Designing a minibinder for translation initiation factor IF-3

The target is bacterial translation initiation factor IF-3: MVVRRGTRQERVRLNAWIRAREVRLIDKDGKQVGIVKIEEALRRAREDFLDLVEIVPDSKPPVCRIIDYNKYKYEQKRRAKEARKKQKDVQQKEIRLSPVISDHDYNFKKNHIENFLKDGNRVKVTIKFKGRQIIHPEKGRQVLEKLTQDLSSVGTVEGNSRWQGKWLQVFFKPI

The starting binder is: GDDDDDDDIRAMIALRAGVMAMYEEDERRRRRRGESARPPGAILSEEDYENFKREIEELRRRLQ

Co-folded model of the target and the binder:
């Protein structure tokens, strides 16, 4: 199997599809065996009824691992599904601010965000622009930057801010 | 994307992350010992490690 970049041609190379004469081998237990000839690597995989998988094709020699590749793929797929379910079960709070928010309202909203983060909640912060406010999107970014700094002891920004219409949104996660 | 491609990409990200972890552990050991030379049996060169990080990021983007 060959992994194909952008066109399915860069499929993962297994077993006989591996073209290198020597490989850096990682055994089934994750132990580095060192550099061995391809024939020895294939022999070891076959003896354990496992696959020889080329992990780092561009290194010299390529790095390969002995593993049950189909089982490994299945387990990674299961873990990804479980992670998505766990993420959906995490409580999420939403707080909305104006890009021209007063210091008083800012501190009030910040304290709520802080408490939500201390409680383990993910917080969606939305800067809601009204009318002509959208002409100055930097004001919303400035509010988000200030929040990021002020909340650094209890939370961190997840990814980048995103626009949804006239709303600028970002997520904070607890530390 | 195609389900088989996504399964391959996901598995490769995890497998390559394991190799990166081996490199990073070897680097931490070298620094604690004050050694400047990389041992002959190092799992990755420094150049390969940096290329590897970029490739993993690209693979993650393809899953999204």
């Amino acid at each position: 199997m060959v992994v194909r970049r952008g066109t399915r041609q860069e499929r993962v190379r297994l077993n006989a599809w591996i073209r290198a004469r020597e490989v850096r081998l990682i055994d089934k237990d994750g132990k580095q065996v060192g550099i061995v000839k391809i024939e020895e690597a294939l022999r070891r995989a076959r003896e354990d009824f496992l696959d020889l998988v080329e992990i780092v094709p561009d290194s010299k020699p390529p790095v390969c691992r002995i593993i049950d590749y189909n089982k490994y793929k299945y387990e990674q797929k299961r873990r990804a599904k479980e992670a998505r379910k766990k993420q959906k079960d995490v409580q999420q709070k939403e707080i909305r601010l104006s890009p021209v928010i007063s210091d008083h309202d800012y501190n009030f909203k910040k304290n709520h965000i802080e408490n939500f983060l201390k409680d383990g909640n993910r917080v969606k912060v939305t800067i809601k622009f009204k009318g002509r406010q959208i002409i100055h999107p930097e004001k919303g970014r400035q509010v988000l930057e200030k929040l990021t700094q002020d909340l650094s002891s209890v939370g961190t920004v997840e990814g980048n801010s995103r626009w949804q219409g006239k709303w600028l949104q970002v997520f904070f996660k607890p530390i | 994307g195609d389900d088989d491609d996504d399964d391959d990409i996901r598995a490769m990200i995890a497998l390559r992350a394991g190799v990166m972890a081996m490199y990073e552990e070897d680097e931490r050991r070298r620094r604690r010992r004050g050694e400047s030379a990389r041992p002959p049996g190092a799992i990755l060169s420094e150049e390969d490690y940096e290329n590897f990080k970029r490739e993993i990021e690209e693979l993650r983007r393809r899953l999204q």

All structures and binding outcomes here are computed predictions, and none has been tested by experiment.

Problem: Do I9E in the binder's first helix and D48N in its second improve predicted recognition of the target?

Solution: No, predicted recognition is about the same, so the starting design remains the running best. Binder position 9 has no steady contact either way. Asn48, lacking aspartate's charge, only brushes target Asp58 and Ser59, where Asp48 rested against Ser59.

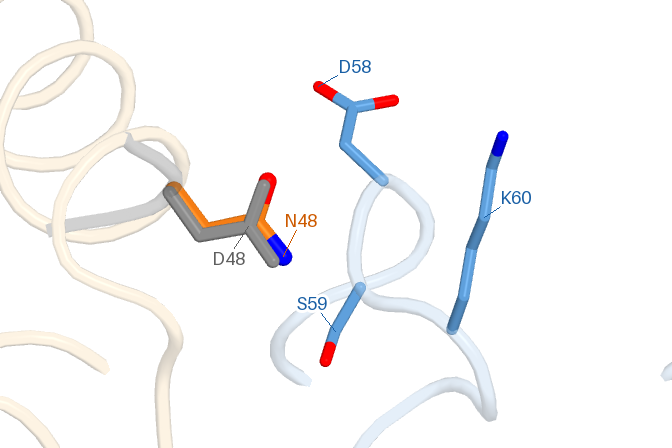
D48N is shown by target Asp58, Ser59 and Lys60, with the old side chain gray, the new one orange and target residues blue. Throughout, dashed lines are the polar contacts of just the one model drawn; the text follows the consensus of the predictions, so the two can differ.

Problem: How do A14W in the first helix and L44F in the connecting loop alter recognition?

Solution: Predicted recognition worsens greatly, and both are dropped. Binder Ala14 sits against target Tyr72 and Gln76, while Leu44 only grazes target Val56. The variant has no reliable placement. Tryptophan may be too bulky for alanine's space, though neither change is tested alone.

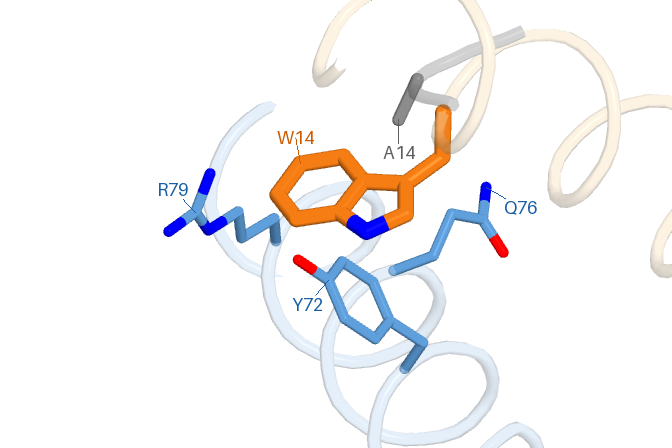
A14W is shown with target Tyr72, Gln76 and Arg79.

Problem: Should the variant with A11L and V19S, both in the first helix, bind worse than the running best?

Solution: Yes, it is predicted to bind far worse and is discarded. Binder Ala11 nestles among target Tyr69, Tyr72 and Lys73, and Val19 meets target Val56. Crowding at the first site, lost hydrophobic contact at the second, or both could explain why no dependable complex emerges.

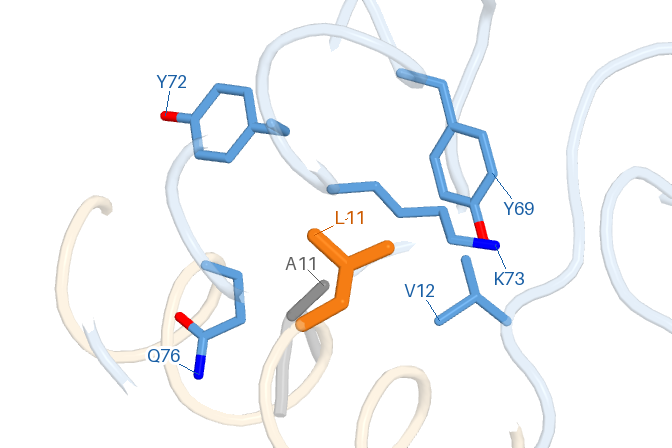
A11L is shown among target Tyr69, Tyr72 and Lys73.

Problem: Does G18M, in the first helix, confer improved recognition?

Solution: No, modelled recognition is essentially unaffected, so binder Gly18 stays. Methionine reaches target Arg65, where glycine had no steady partner, but the added contact brings no evident benefit.

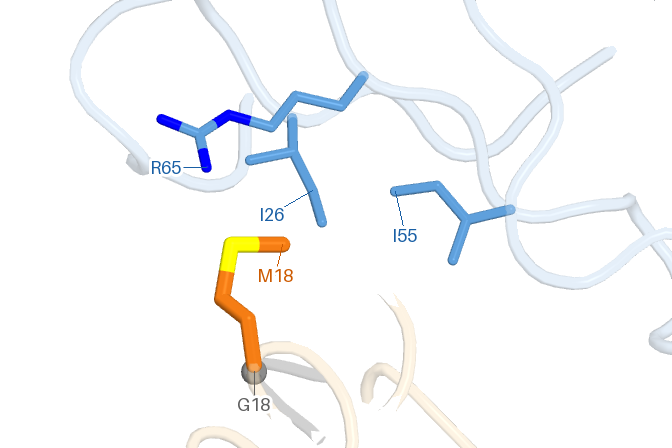
G18M is shown with target Ile26, Ile55 and Arg65.

Problem: How do L15F in the first helix and E58Q in the second affect recognition?

Solution: Predicted recognition falls sharply, and neither is kept. Binder Leu15 lies against target Ile55, Tyr69 and Tyr72, whereas the binder's Glu58 has no steady contact. The variant cannot be placed with confidence. Suspicion falls on the rigid phenylalanine ring, which may fit poorly in a site that accommodates leucine.

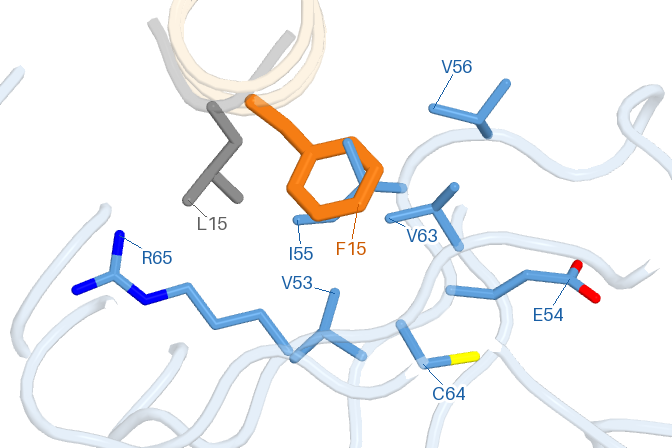
L15F is overlaid on the earlier design's pose, near target Val53, Ile55 and Arg65.

Problem: Should we expect weaker binding with R16K in the first helix and A42Q in the connecting loop?

Solution: No, predicted binding is about the same, and the running best stands. Binder Lys16 preserves arginine's hydrogen bond to the backbone of target Ile55, though not its packing there. Binder Gln42 only skims target Arg24, losing alanine's backbone hydrogen bond. These losses appear tolerable.

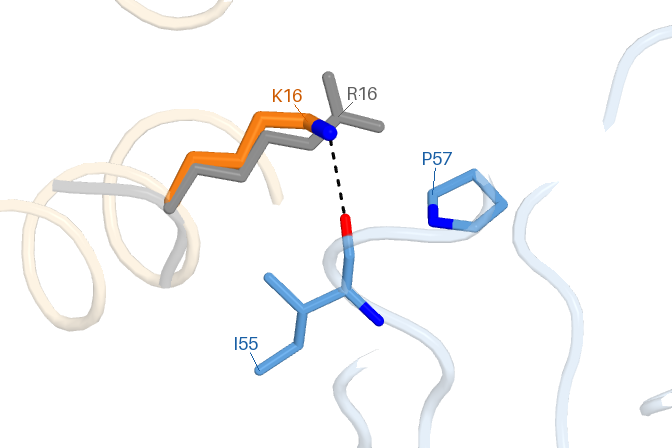
R16K is shown with target Ile55 and Pro57.

Problem: Do D7Q and M12K, both in the first helix, improve recognition?

Solution: No, predicted recognition is far worse, so both are rejected. Binder Asp7 lightly touches target Lys73 and Lys77, while Met12 presses against target Val12 and Ile55. No convincing bound arrangement remains. Placing a charge against those hydrophobic residues is a plausible cause, but removing an acid near two lysines may contribute.

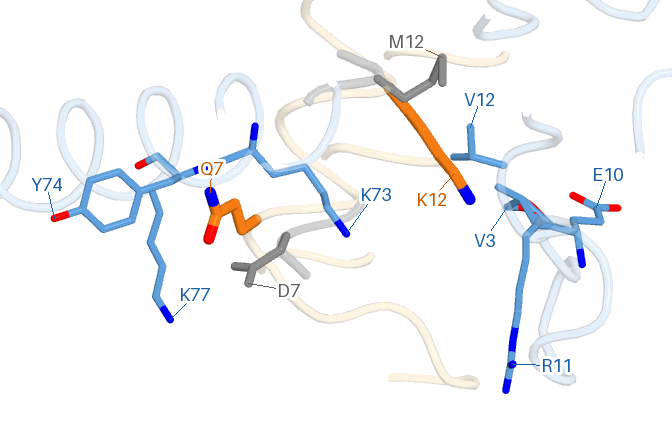
M12K and D7Q are overlaid on the earlier design's pose, near target Val12, Lys73 and Lys77.

Problem: How do D2E near the binder's amino terminus and G41E in the connecting loop alter recognition?

Solution: Predicted recognition is essentially unchanged, and neither is adopted. Binder position 2 still lacks a steady contact. Glu41 keeps glycine's hydrogen bond to target Arg24, which uses the binder's backbone and so needs no particular side chain. A salt bridge also appears between binder Arg62 and target Glu10, with no net gain.

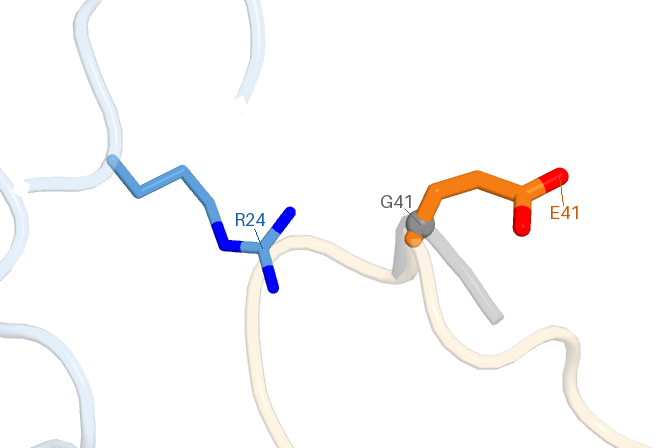
G41E is shown beside target Arg24.

Problem: Should G41D in the connecting loop with F52W in the second helix bind worse than the running best?

Solution: No, this variant is predicted to bind better and becomes the running best. Binder Trp52 extends phenylalanine's contact with target Val56 to Pro57 and Asp58, while Asp41 trades the backbone hydrogen bond for glancing contact with target Arg24 and Gln32. Binder Met12 gains target Tyr69, Met22 loses target Gln32, and Glu55 no longer sits close to target Asp58. Broader packing or reduced repulsion might help, but neither change can be credited alone.

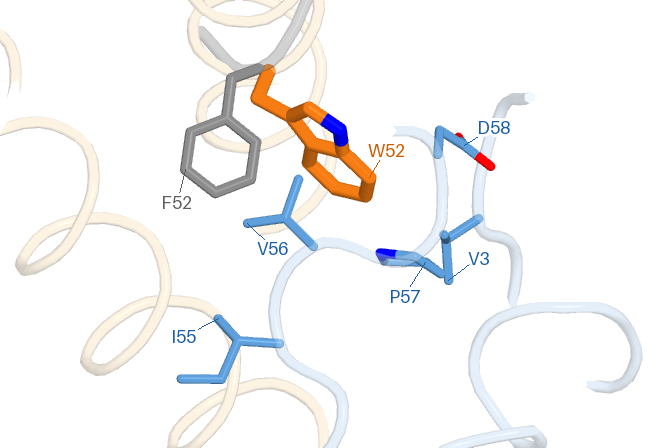
F52W is shown with target Val56, Pro57 and Asp58.

Problem: Do L15E in the first helix and A42G in the connecting loop confer improved recognition?

Solution: No, computed recognition is much worse, and both are dropped. Binder Leu15 contacts target Ile55 and Tyr72, and the backbone of Ala42 bonds to target Arg24. The variant finds no reliable position. Glutamate probably suits that hydrophobic patch poorly, and glycine may also loosen the loop.

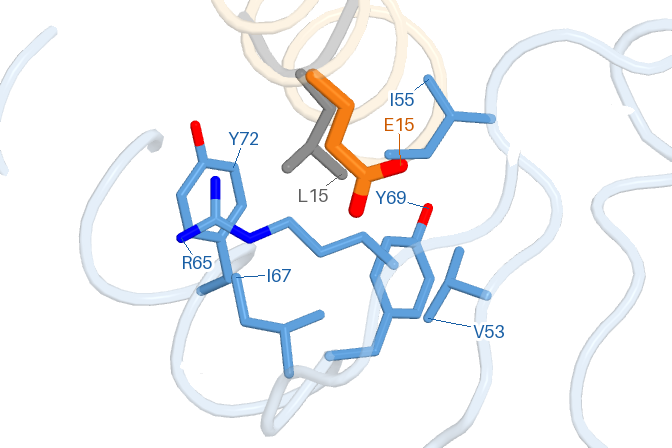
L15E is overlaid on the earlier design's pose, near target Ile55, Ile67 and Tyr72.

Problem: How does recognition respond to A11F in the first helix and A42D in the connecting loop?

Solution: It is predicted to worsen greatly, so neither is kept. With no trustworthy complex, the new contacts are unknown. A ring may overfill binder Ala11's space among target Tyr69, Tyr72 and Lys73, although an effect of A42D near target Arg24 cannot be excluded.

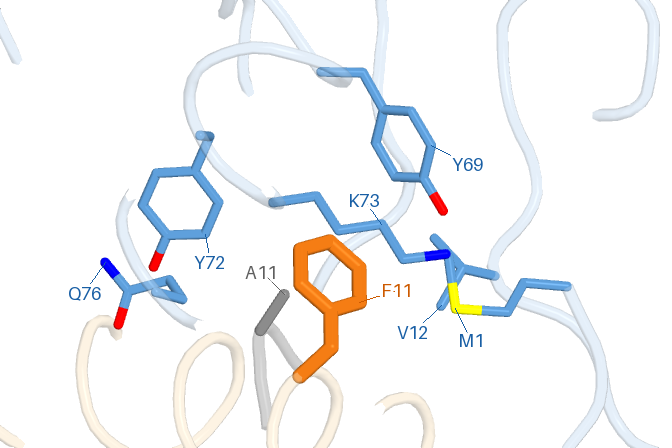
A11F is shown with target Tyr69, Tyr72 and Lys73.

Problem: Should A11L on its own bind worse than the running best?

Solution: Yes, predicted binding is worse, and Ala11 stays. Binder Leu11 keeps alanine's partners and adds target Gln76, but the binder shifts. Its Asp8 loses target Val12 and the hydrogen bond to Tyr69, and its Arg10 loses target Gln76. New contacts with target Glu10 and Val63 do not compensate. The larger side chain seems to push the helix out of place.

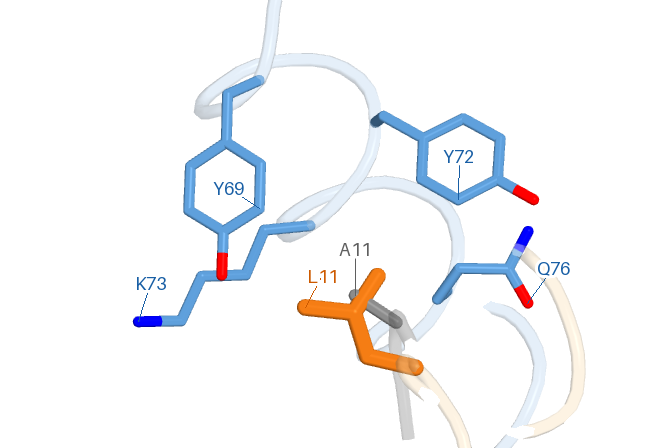
A11L is shown with target Tyr69, Tyr72, Lys73 and Gln76.

Problem: Do D7Y in the first helix and E55L in the second improve recognition?

Solution: No, predicted recognition is far worse, and both are discarded. In the running best, binder Asp7 forms a salt bridge with target Lys77. Tyrosine gives this up, lying against target Lys77 and Ala80 and hydrogen bonding to Arg84. Binder Asp8 loses target Val12, and Arg10 loses target Gln76 and Ala80. Binder position 55 has no steady contact either way, so disruption around Tyr7 seems the likelier cause.

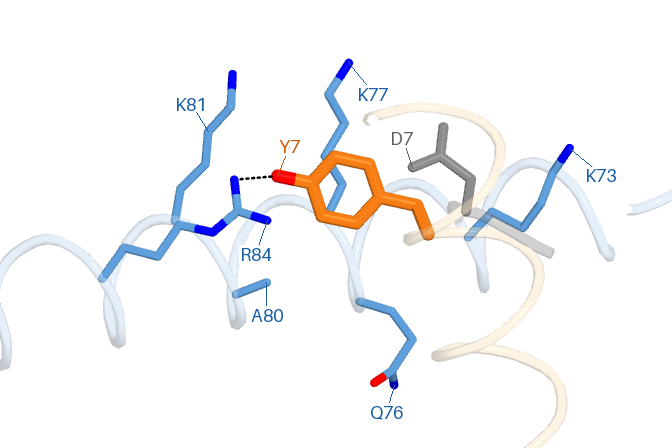
D7Y is shown with target Lys77, Ala80 and Arg84.

Problem: How do D8L in the first helix and E55Q in the second alter recognition?

Solution: Modelled recognition declines steeply, and the running best stands. Binder Asp8 touches target Val12, hydrogen bonds to Tyr69 and forms a salt bridge with Lys73. Leucine can make neither polar interaction, and binder Ala11 and Met12 also lose target Tyr69. Binder Gln55 merely brushes target Asp58, which suggests that losing Asp8 matters more.

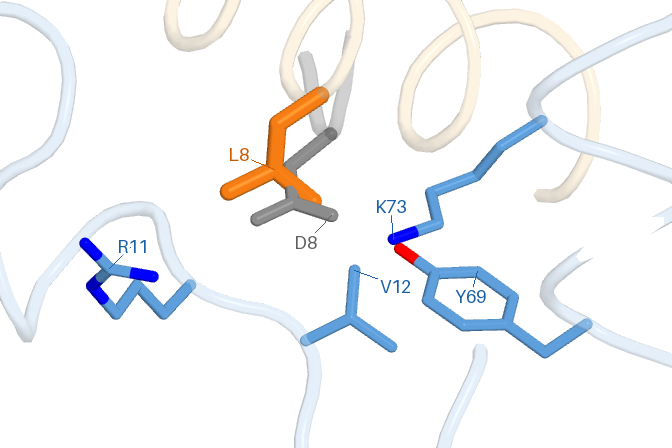
D8L is shown with target Val12, Tyr69 and Lys73.

Problem: Should we expect weaker binding with D5E and D26E, at opposite ends of the first helix?

Solution: No, predicted binding is better, and both enter the running best. Each change lengthens an acidic side chain. Binder Asp5 lay near the similarly charged target Glu10, whereas Glu5 has no steady contact. Binder Glu26 hydrogen bonds to target Gln32, which aspartate hardly reached. Less repulsion, the new bond or both may explain the gain.

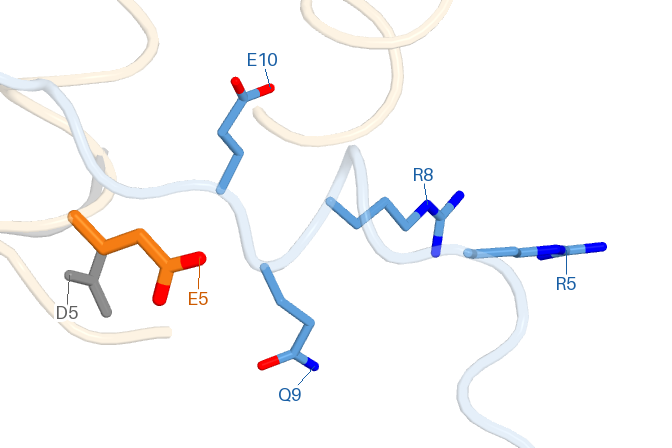
D5E is shown with target Arg5, Arg8, Gln9 and Glu10.

Problem: Does W52L, in the second helix, confer improved recognition?

Solution: Yes, predicted recognition improves, making this the running best. Binder Leu52 keeps target Val56 but gives up Pro57 and Asp58. Binder Met12 exchanges target Tyr69 for Ile55, and the binder's Glu55 again approaches target Asp58. These contacts do not clearly explain the gain, but tryptophan's extra reach is evidently unnecessary.

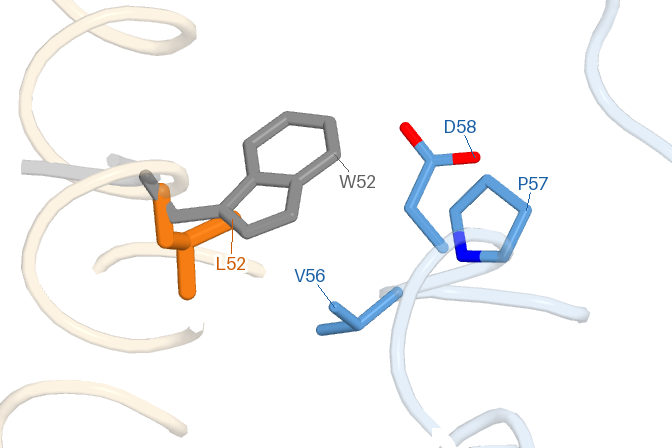
W52L is shown with target Val56, Pro57 and Asp58.

Problem: How do L15A in the first helix and D41F in the connecting loop affect recognition?

Solution: Predicted recognition is far worse, and neither is carried forward. Binder Leu15 now rests on target Ile55, Ile67 and Tyr72, and the backbone of Asp41 now bonds to target Arg24. The variant has no credible bound position. Alanine probably leaves the hydrophobic patch underfilled, though Phe41 may share the blame.

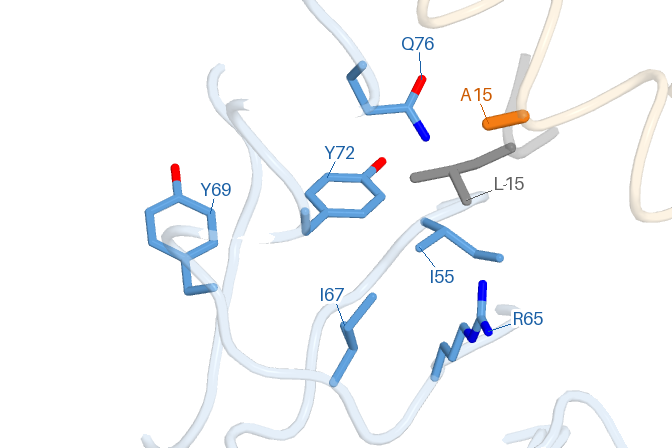
L15A is shown with target Ile55, Ile67 and Tyr72.

Problem: Should D48N alone, in the second helix, bind worse than the running best?

Solution: No, it is expected to bind about equally well, and Asp48 stays. Both side chains lie against target Ser59, suggesting that the charge matters little. Binder Val19 moves from target Val56 to Val63, while binder Leu44 picks up Val56.

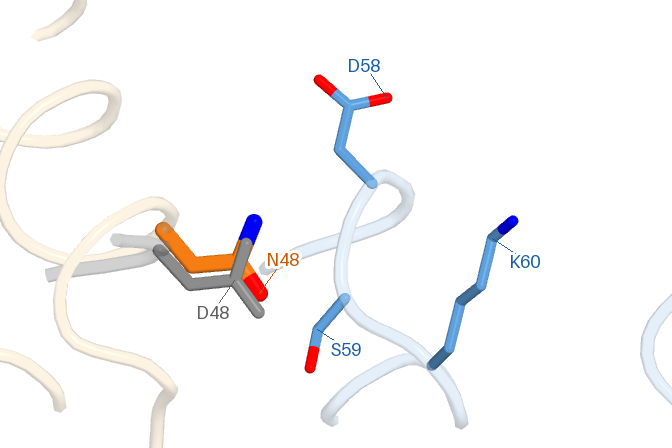
D48N is shown with target Asp58, Ser59 and Lys60.

The overall best design carries D5E, D26E, G41D and F52L, the last reached by way of tryptophan. Its interface is confidently modelled, and it is predicted to bind far better than the start.

Its sequence is: GDDDEDDDIRAMIALRAGVMAMYEEEERRRRRRGESARPPDAILSEEDYENLKREIEELRRRLQ

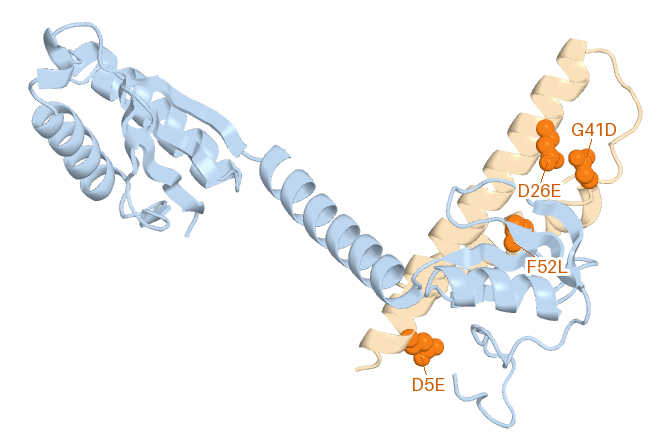
The whole final complex is shown with the target pale blue, the binder pale orange and side chains that differ from the start as orange spheres.

The predictions favor a binder whose first helix carries most of the interface. They favor acids at binder positions 7 and 8 to pair with target Lys77 and Lys73, with Asp8 also bonding to target Tyr69. Small side chains suit position 11 and probably 14, close against the target helix bearing Tyr72. Hydrophobic Met12 and Leu15 of the binder cover target Val12, Ile55 and Ile67. Among these preferences, only the one at position 11 is tested by a single change.

Further along, the predictions favor leucine over tryptophan at binder position 52, against target Val56, and glutamates at binder positions 5 and 26, taken together. The connecting loop hydrogen bonds to target Arg24 through its backbone and tolerates some polar changes, while binder positions 16, 18 and 48 also allow some latitude. The changes to avoid, on these predictions, are added bulk at 11 or 14, a positive charge at 12, loss of the acids at 7 or 8, and an aromatic, acidic or much smaller replacement for Leu15.